Student: A glycine, with no side chain at all, sits in a helix at this site on a Hyphomicrobiales response regulator.

The target sequence is MSGDAIVIIEDNEDLRDEIVDYLRRRGRAAVGCRTLAEAQDVCRQQSPAVVVADIHLPDGDGVTFCRDMAERYPDIKWVLMSGNADLVRQGNQARTSAFAVIDKPIPLRTLDRFVADATVRRAR

The starting 75-residue minibinder is SNMDDYNMPTVFNPKSGIITIVIPKGDDLYAISFKKEKDGKYYPYRAERDGEEIPLDDVPELVEVAREKVDKILQ

In silico complex, binder last:
């Protein structure tokens, strides 16, 4: 599982723990973060393969964070979680920095599938 | 018949512009992917079951409900 860390940025503790626990049961090295600042530290230390981020977080905008971090860490694949119906507009604001934008609520099987897809494409 | 929007997540890939409608059905996870063509409209081009490509013609009812959801999203 080395080099395949999956970072989950979600401020709701119950949802964050549910996602992390599910992905771990699927054999993934999932790490939960409550804030963008925590995720930035993890990205610097662990070089994750995939970051799954809520767009609205207590310390900022997940779209802006995705674009900024993708410049510094171009190998990370980003999956954004959108809480509204304008996910195409939000995805276009992320430009080509995000791998996928998924509307909430997200079935865990769906999230797992797109994490898996992002992980395979990282190896290229 | 009446598919709840919360049971069919929408996935947008901003690099490719592809919209995928994910449809859980029993133990299977279907995905119908739509690509924007030069006329500005989205057309289905790929179907998957549990991550494996299947012919679109095998799941015409899922393509139809997915198209309805894509049309709603693009209003």
């Amino acid at each position: 599982m080395s080099g395949d860390a999956i970072v989950i940025i979600e401020d709701n503790e119950d949802l964050r723990d549910e996602i992390v626990d599910y992905l771990r049961r699927r054999g993934r090295a999932a790490v939960g973060c409550r804030t963008l600042a925590e995720a930035q530290d993890v990205c610097r230390q662990q070089s994750p393969a995939v970051v799954v981020a809520d767009i609205h977080l207590p310390d900022g905008d997940g779209v802006t964070f995705c674009r900024d971090m993708a410049e510094r860490y171009p190998d990370i694949k980003w999956v954004l979680m959108s809480g509204n119906a304008d996910l195409v507009r939000q995805g276009n604001q992320a430009r080509t920095s995000a791998f996928a934008v998924i509307d909430k609520p997200i079935p865990l099987r769906t999230l797992d599938r797109f994490v898996a897809d992002a992980t395979v494409r990282r190896a290229r | 018949s009446n598919m709840d929007d919360y049971n069919m997540p929408t996935v947008f890939n901003p690099k490719s512009g592809i919209i995928t409608i994910v449809i859980p059905k029993g133990d299977d996870l279907y995905a119908i992917s739509f690509k924007k063509e030069k006329d500005g409209k989205y057309y289905p081009y790929r179907a998957e079951r549990d991550g494996e490509e299947i012919p679109l013609d095998d799941v015409p009812e899922l393509v139809e409900v997915a198209r309805e959801k894509v049309d709603k999203i693009l209003q």

How do they meet?

Tutor: Every structure and binding verdict here is computed, not measured. The binder's first strand, P9 to F12, pairs with the target's strand at V101 and D103. Binder F12 and P14 lie against that glycine, G91, while binder V11 rests on target I102 and F114.

Student: K15R: keep or toss, binding-wise?

Tutor: Either; predicted binding is about the same. In this binder loop, lysine already rests against target T96. Arginine adds a hydrogen bond to the T96 backbone without evident benefit, so the starting design remains the incumbent, our best so far.

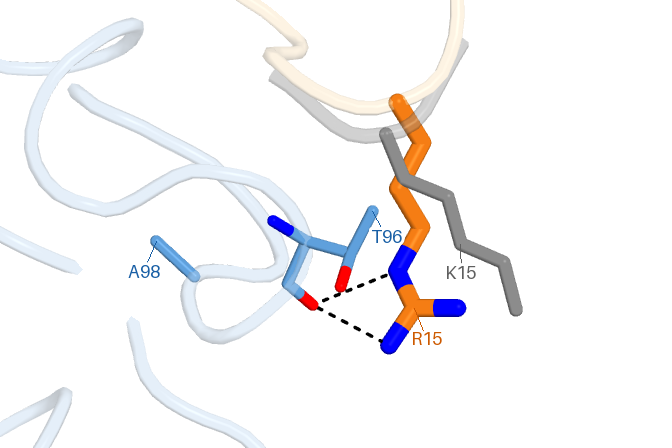
K15R near target T96 and A98, with the old side chain gray, the new one orange and target residues blue. The close-ups each come from a single predicted structure, whose polar contacts are dashed; the text goes by what most predictions agree on, which may be fewer bonds.

Student: Before I put P9R on the order sheet, does it hurt binding?

Tutor: No, it is predicted to be essentially neutral. Proline contacts target P107 and T110. Arginine keeps P107, trades T110 for D103 and P105, and hydrogen-bonds to the P105 backbone. The exchange seems even, and the incumbent stays.

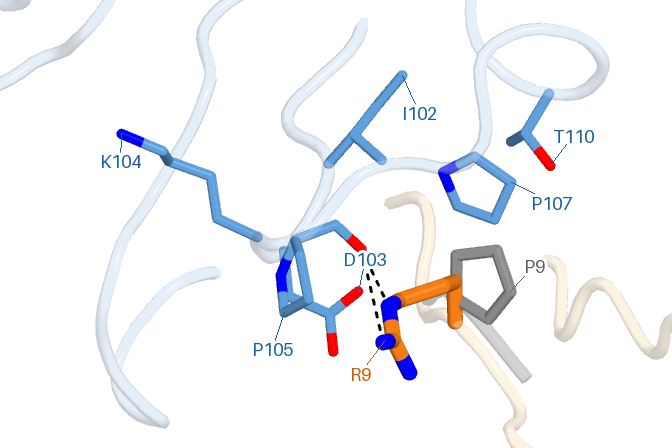
P9R with target D103, P105, P107 and T110.

Student: Does N7E+I73S retain less affinity than the incumbent?

Tutor: No, it is predicted to hold more, and becomes the incumbent. Binder loop residue 7 goes from no steady contact to grazing target P107. In the binder's helix, I73 brushes target L87 and V88, whereas serine brushes A85. Such faint contacts don't explain the gain, and neither edit can be credited alone.

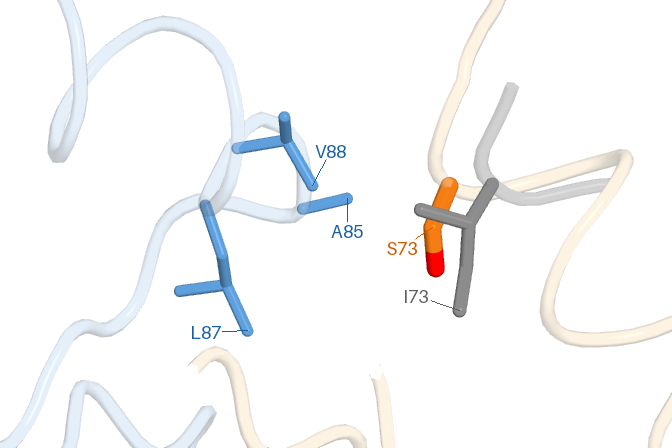
I73S with target A85, L87 and V88.

Student: Say whether K69L raises binding.

Tutor: It doesn't; it lowers predicted binding sharply. This lysine in the binder's helix forms a salt bridge with target D103, and with leucine the complex cannot be modelled reliably. Losing the charge pair is a plausible cause, so K69 stays.

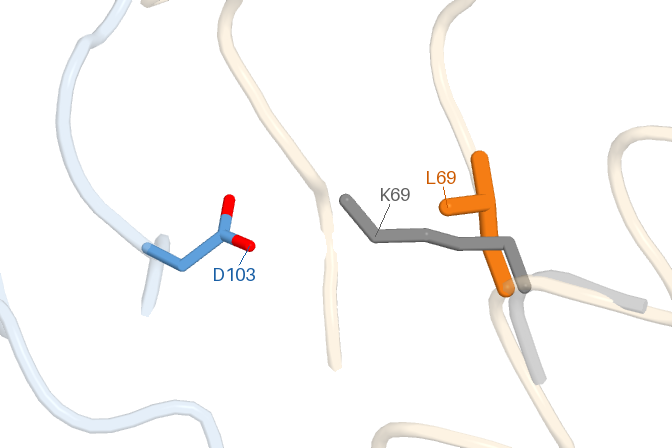
K69L, laid onto the earlier pose, beside target D103.

Student: S1G: keep or toss?

Tutor: Either; modelled binding is unaffected. Neither serine nor glycine at the binder's N-terminus makes lasting contact with the target. The incumbent is unchanged.

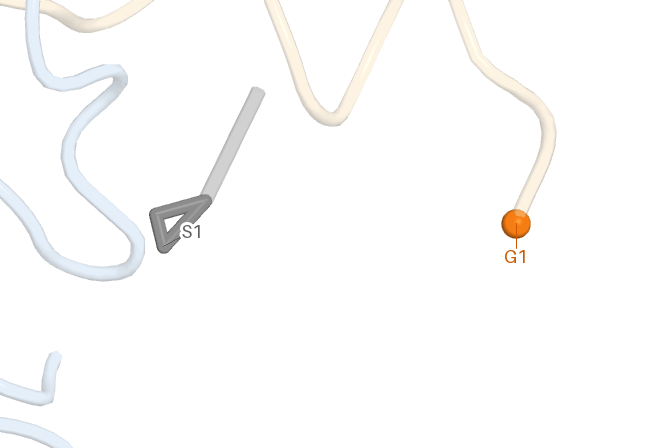
S1G, with the old binder laid onto the new pose and no target residue close enough to draw.

Student: Before I order P14S, does it hurt binding?

Tutor: Yes, predicted binding suffers badly. The binder's loop proline rests on target A98, while the serine variant has no trustworthy placement. Proline's ring offers a nonpolar surface and restrains the backbone, and either role may matter. P14 stays.

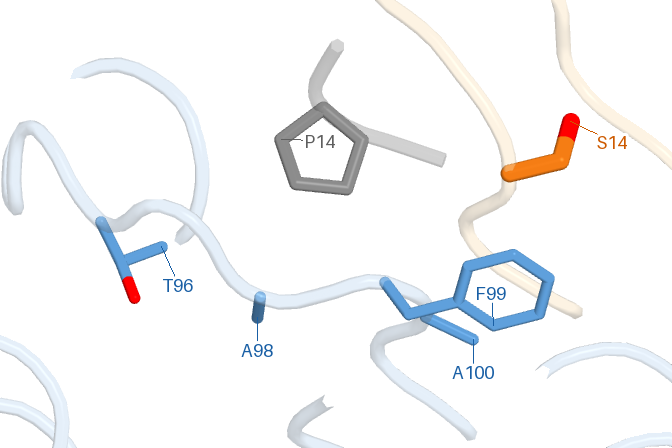
P14S, laid onto the earlier pose, near target A98, F99 and A100.

Student: Does F12L retain less affinity than the incumbent?

Tutor: Yes, far less in the prediction. Binder F12 lies across target L87, V88, G91 and N92 while its backbone pairs with V101. With leucine, no dependable bound arrangement emerges. The broad ring probably covers the space over the glycine better, so F12 stays.

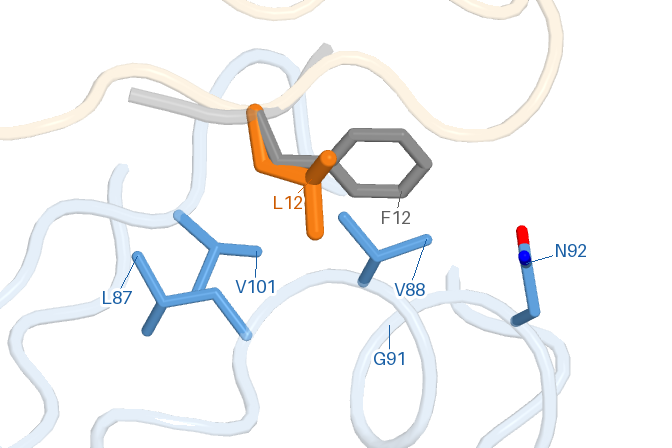
F12L, laid onto the earlier pose, among target L87, V88, G91, N92 and V101.

Student: Say whether P9L raises binding.

Tutor: It does, by a large predicted margin, giving a new incumbent. Leucine keeps proline's contacts with target P107 and T110 and also reaches I102, I106 and F114. Filling that hydrophobic patch probably drives the gain.

Other contacts shift too. Binder E7 gains a backbone hydrogen bond to target T110, and binder F12 settles against V101. Binder T10 loses a hydrogen bond to D103, and the salt bridge to target R113 passes from binder E48 to D50.

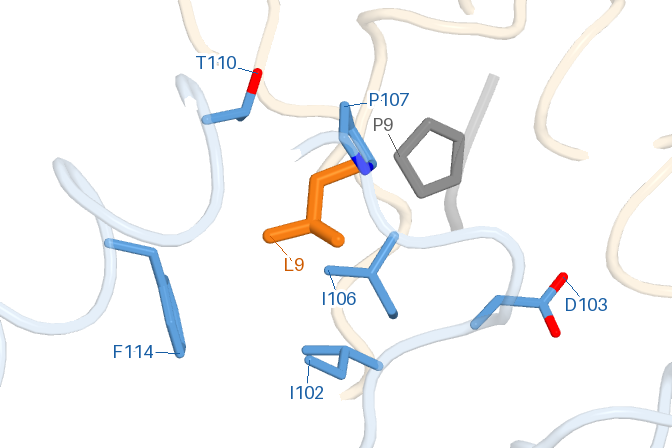
P9L among target I102, I106, P107, T110 and F114.

Student: L9E: keep or toss?

Tutor: Toss; predicted binding worsens greatly. Glutamate hydrogen-bonds to the backbone of target D103 but gives up I106 and F114. The contacts just gained by binder E7, F12 and D50 also vanish. A carboxylate is costly to strip of water, which likely makes it a poor substitute on this nonpolar patch.

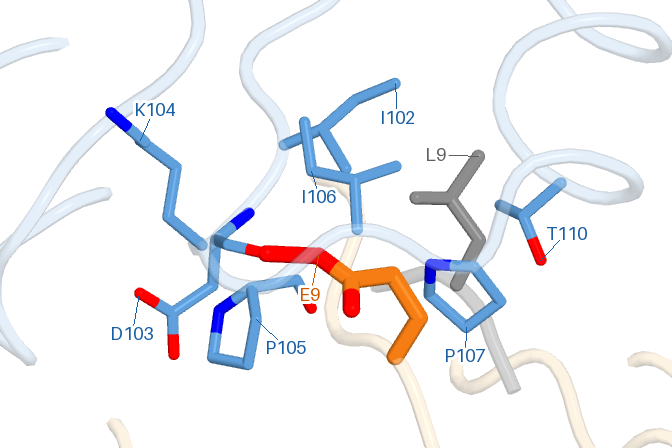
L9E with target I102, D103, I106, P107 and T110.

Student: Before I order K15R on the present incumbent, does it hurt binding?

Tutor: No, it is actually predicted to help, and is carried forward. Lysine now only grazes target R95, whereas arginine hydrogen-bonds to the A98 backbone and lies against F99. Contact with target P107 also passes from binder L9 to E7. This edit is neutral in the starting design, so the intervening edits may have changed what the loop can reach.

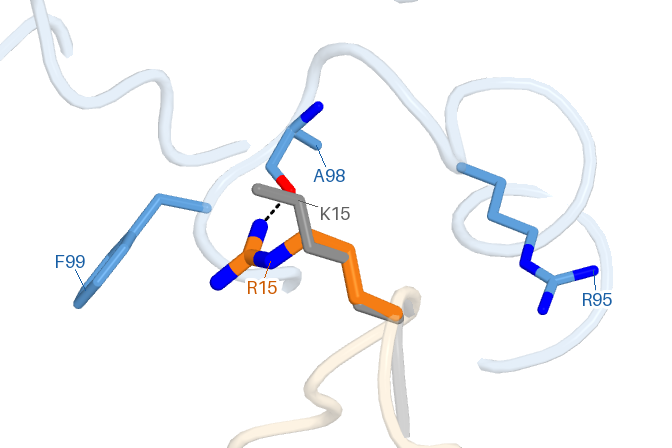
K15R with target R95, A98 and F99.

Student: Does P14E retain less affinity than the incumbent?

Tutor: Yes, it is expected to retain far less. Proline now nestles against target G91, R95 and A98, and the glutamate variant cannot be placed with confidence. Together with serine's result, that suggests the loop needs proline's rigidity or compact nonpolar shape. P14 stays.

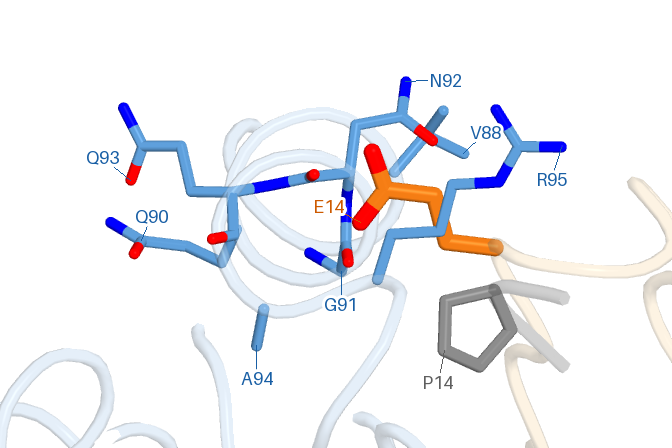
P14E, laid onto the earlier pose, near target G91, N92 and R95.

Student: Say whether R15N raises binding.

Tutor: It doesn't; computed binding is flat. Asparagine gives up target F99 but hydrogen-bonds to the backbones of both T96 and A98. Reaching the A98 backbone may therefore count for more than positive charge. The incumbent keeps arginine.

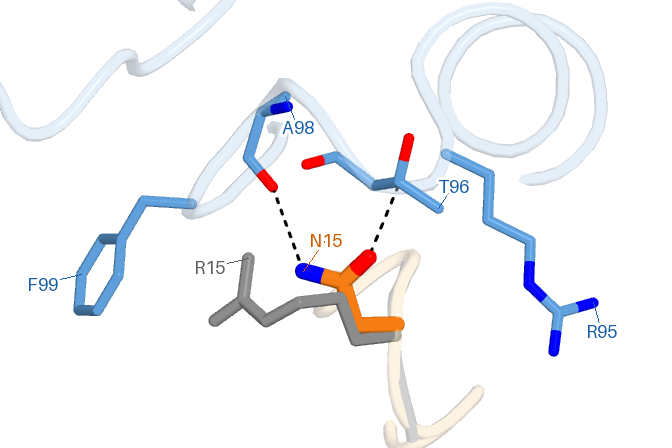
R15N with target T96, A98 and F99.

Student: F12Y+Y42L: keep or toss?

Tutor: Either; predicted binding barely moves, and the incumbent stands. Tyrosine at binder position 12 preserves the ring's contacts and backbone pairing, adding contact and a hydrogen bond with target N92. On the binder's fourth strand, Y42L loses a light touch on target V88. Tyrosine looks tolerated at 12, though the two edits could offset each other.

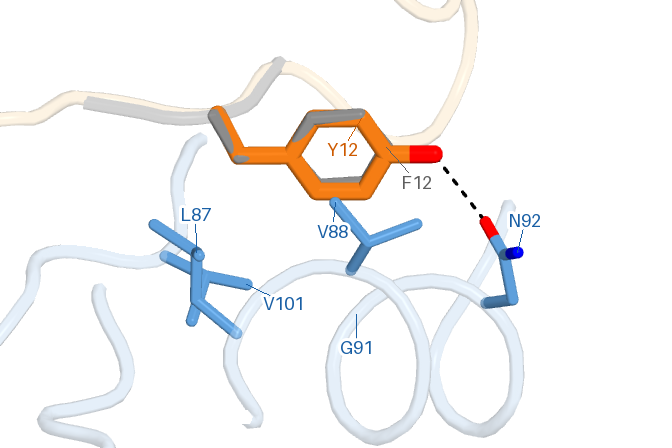
F12Y among target L87, V88, G91, N92 and V101.

Student: Before I order K72V, does it hurt binding?

Tutor: No, it is essentially neutral in the model. Neither side chain at this binder helix position engages the target steadily, unlike nearby K69. The incumbent stays.

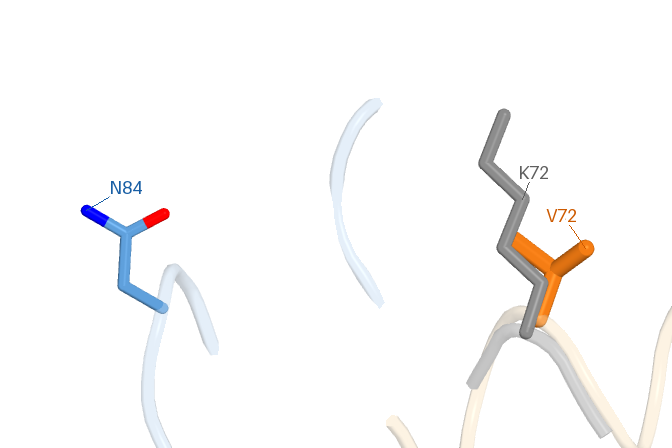
K72V near target N84.

Student: Does I19L+L29F retain less affinity than the incumbent?

Tutor: No, its predicted affinity is about the same. On the binder's second strand, L19 rests on target V88, which isoleucine only skims. On the third, F29 keeps leucine's contact with target R113 and adds R109 and T110.

Elsewhere, binder G26 gains a backbone hydrogen bond to target R109, but binder L9 trades I106 for P107, and binder R15 loses its bond to A98. Gains and losses may cancel, and neither edit is adopted.

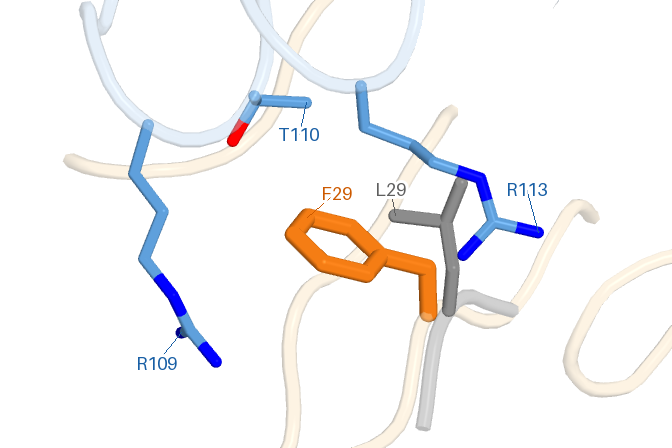
L29F with target R109, T110 and R113.

Student: Say whether F12L raises binding on this incumbent.

Tutor: It doesn't; it lowers predicted binding, though less severely than before. Leucine preserves the backbone pairing with target V101, but its side chain meets only L87, leaving V88, G91 and V101. Binder T10 also loses L87, and binder R15 loses F99. This supports the idea that the ring matters beyond strand pairing, and F12 stays.

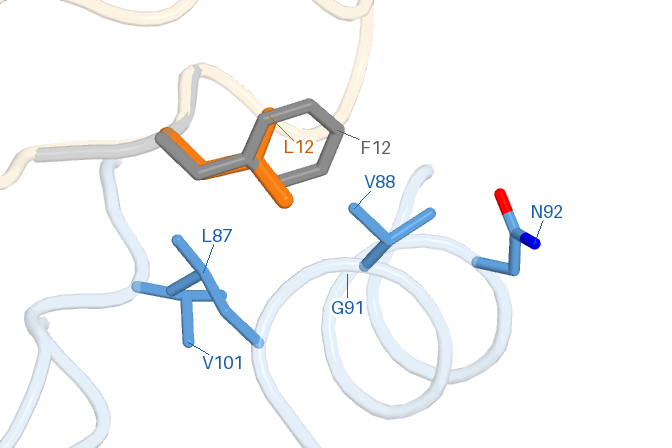
F12L among target L87, V88, G91, N92 and V101.

Student: L9I: keep or toss?

Tutor: Toss; predicted binding worsens. Isoleucine keeps target I106, T110 and F114 and picks up P107, but loses I102. Both side chains are hydrophobic and equal in size, so shape is the likely difference: isoleucine branches closer to the backbone.

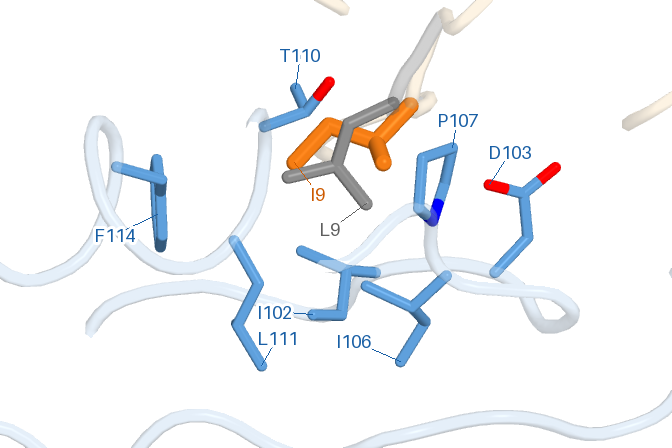
L9I among target I102, I106, P107, T110 and F114.

Student: Which design comes out best?

Tutor: The one carrying N7E+P9L+K15R+I73S. It is predicted to bind far better than the start, with a confidently modelled interface.

Its sequence is SNMDDYEMLTVFNPRSGIITIVIPKGDDLYAISFKKEKDGKYYPYRAERDGEEIPLDDVPELVEVAREKVDKSLQ

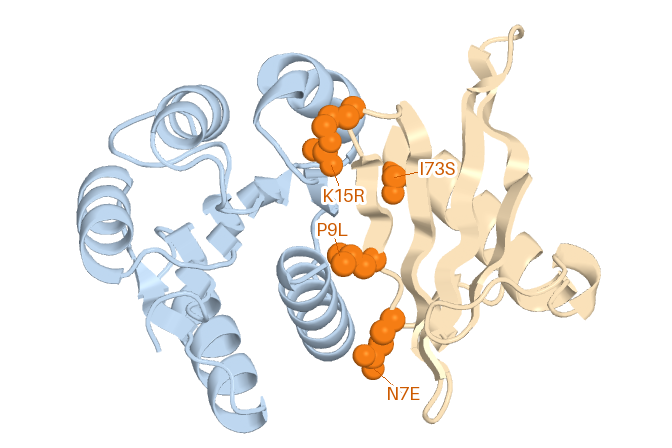
The final complex, with the target pale blue, the binder pale orange and side chains that differ from the start as orange spheres.

Student: What does this target want from a binder?

Tutor: The predictions favor a strand whose backbone pairs with target V101 and D103, bearing well-fitted nonpolar side chains. That means leucine at binder position 9 for the patch around target I102, I106 and F114, and an aromatic ring at 12 over target G91. In the next loop they favor proline at 14 and, at 15, a hydrogen-bond donor such as arginine or asparagine that reaches the target's A98 backbone.

They also favor keeping binder K69, whose replacement removes a salt bridge to target D103. Binder E7 ends up salt-bridged to target R109, and binder S73 hydrogen-bonded to D103, but those two edits are supported only as a pair.

The predictions argue against glutamate or isoleucine in place of L9, leucine at 12 or 69, and serine or glutamate at 14. Extra contacts alone need not improve predicted binding, and an edit that is neutral in one design can help in another.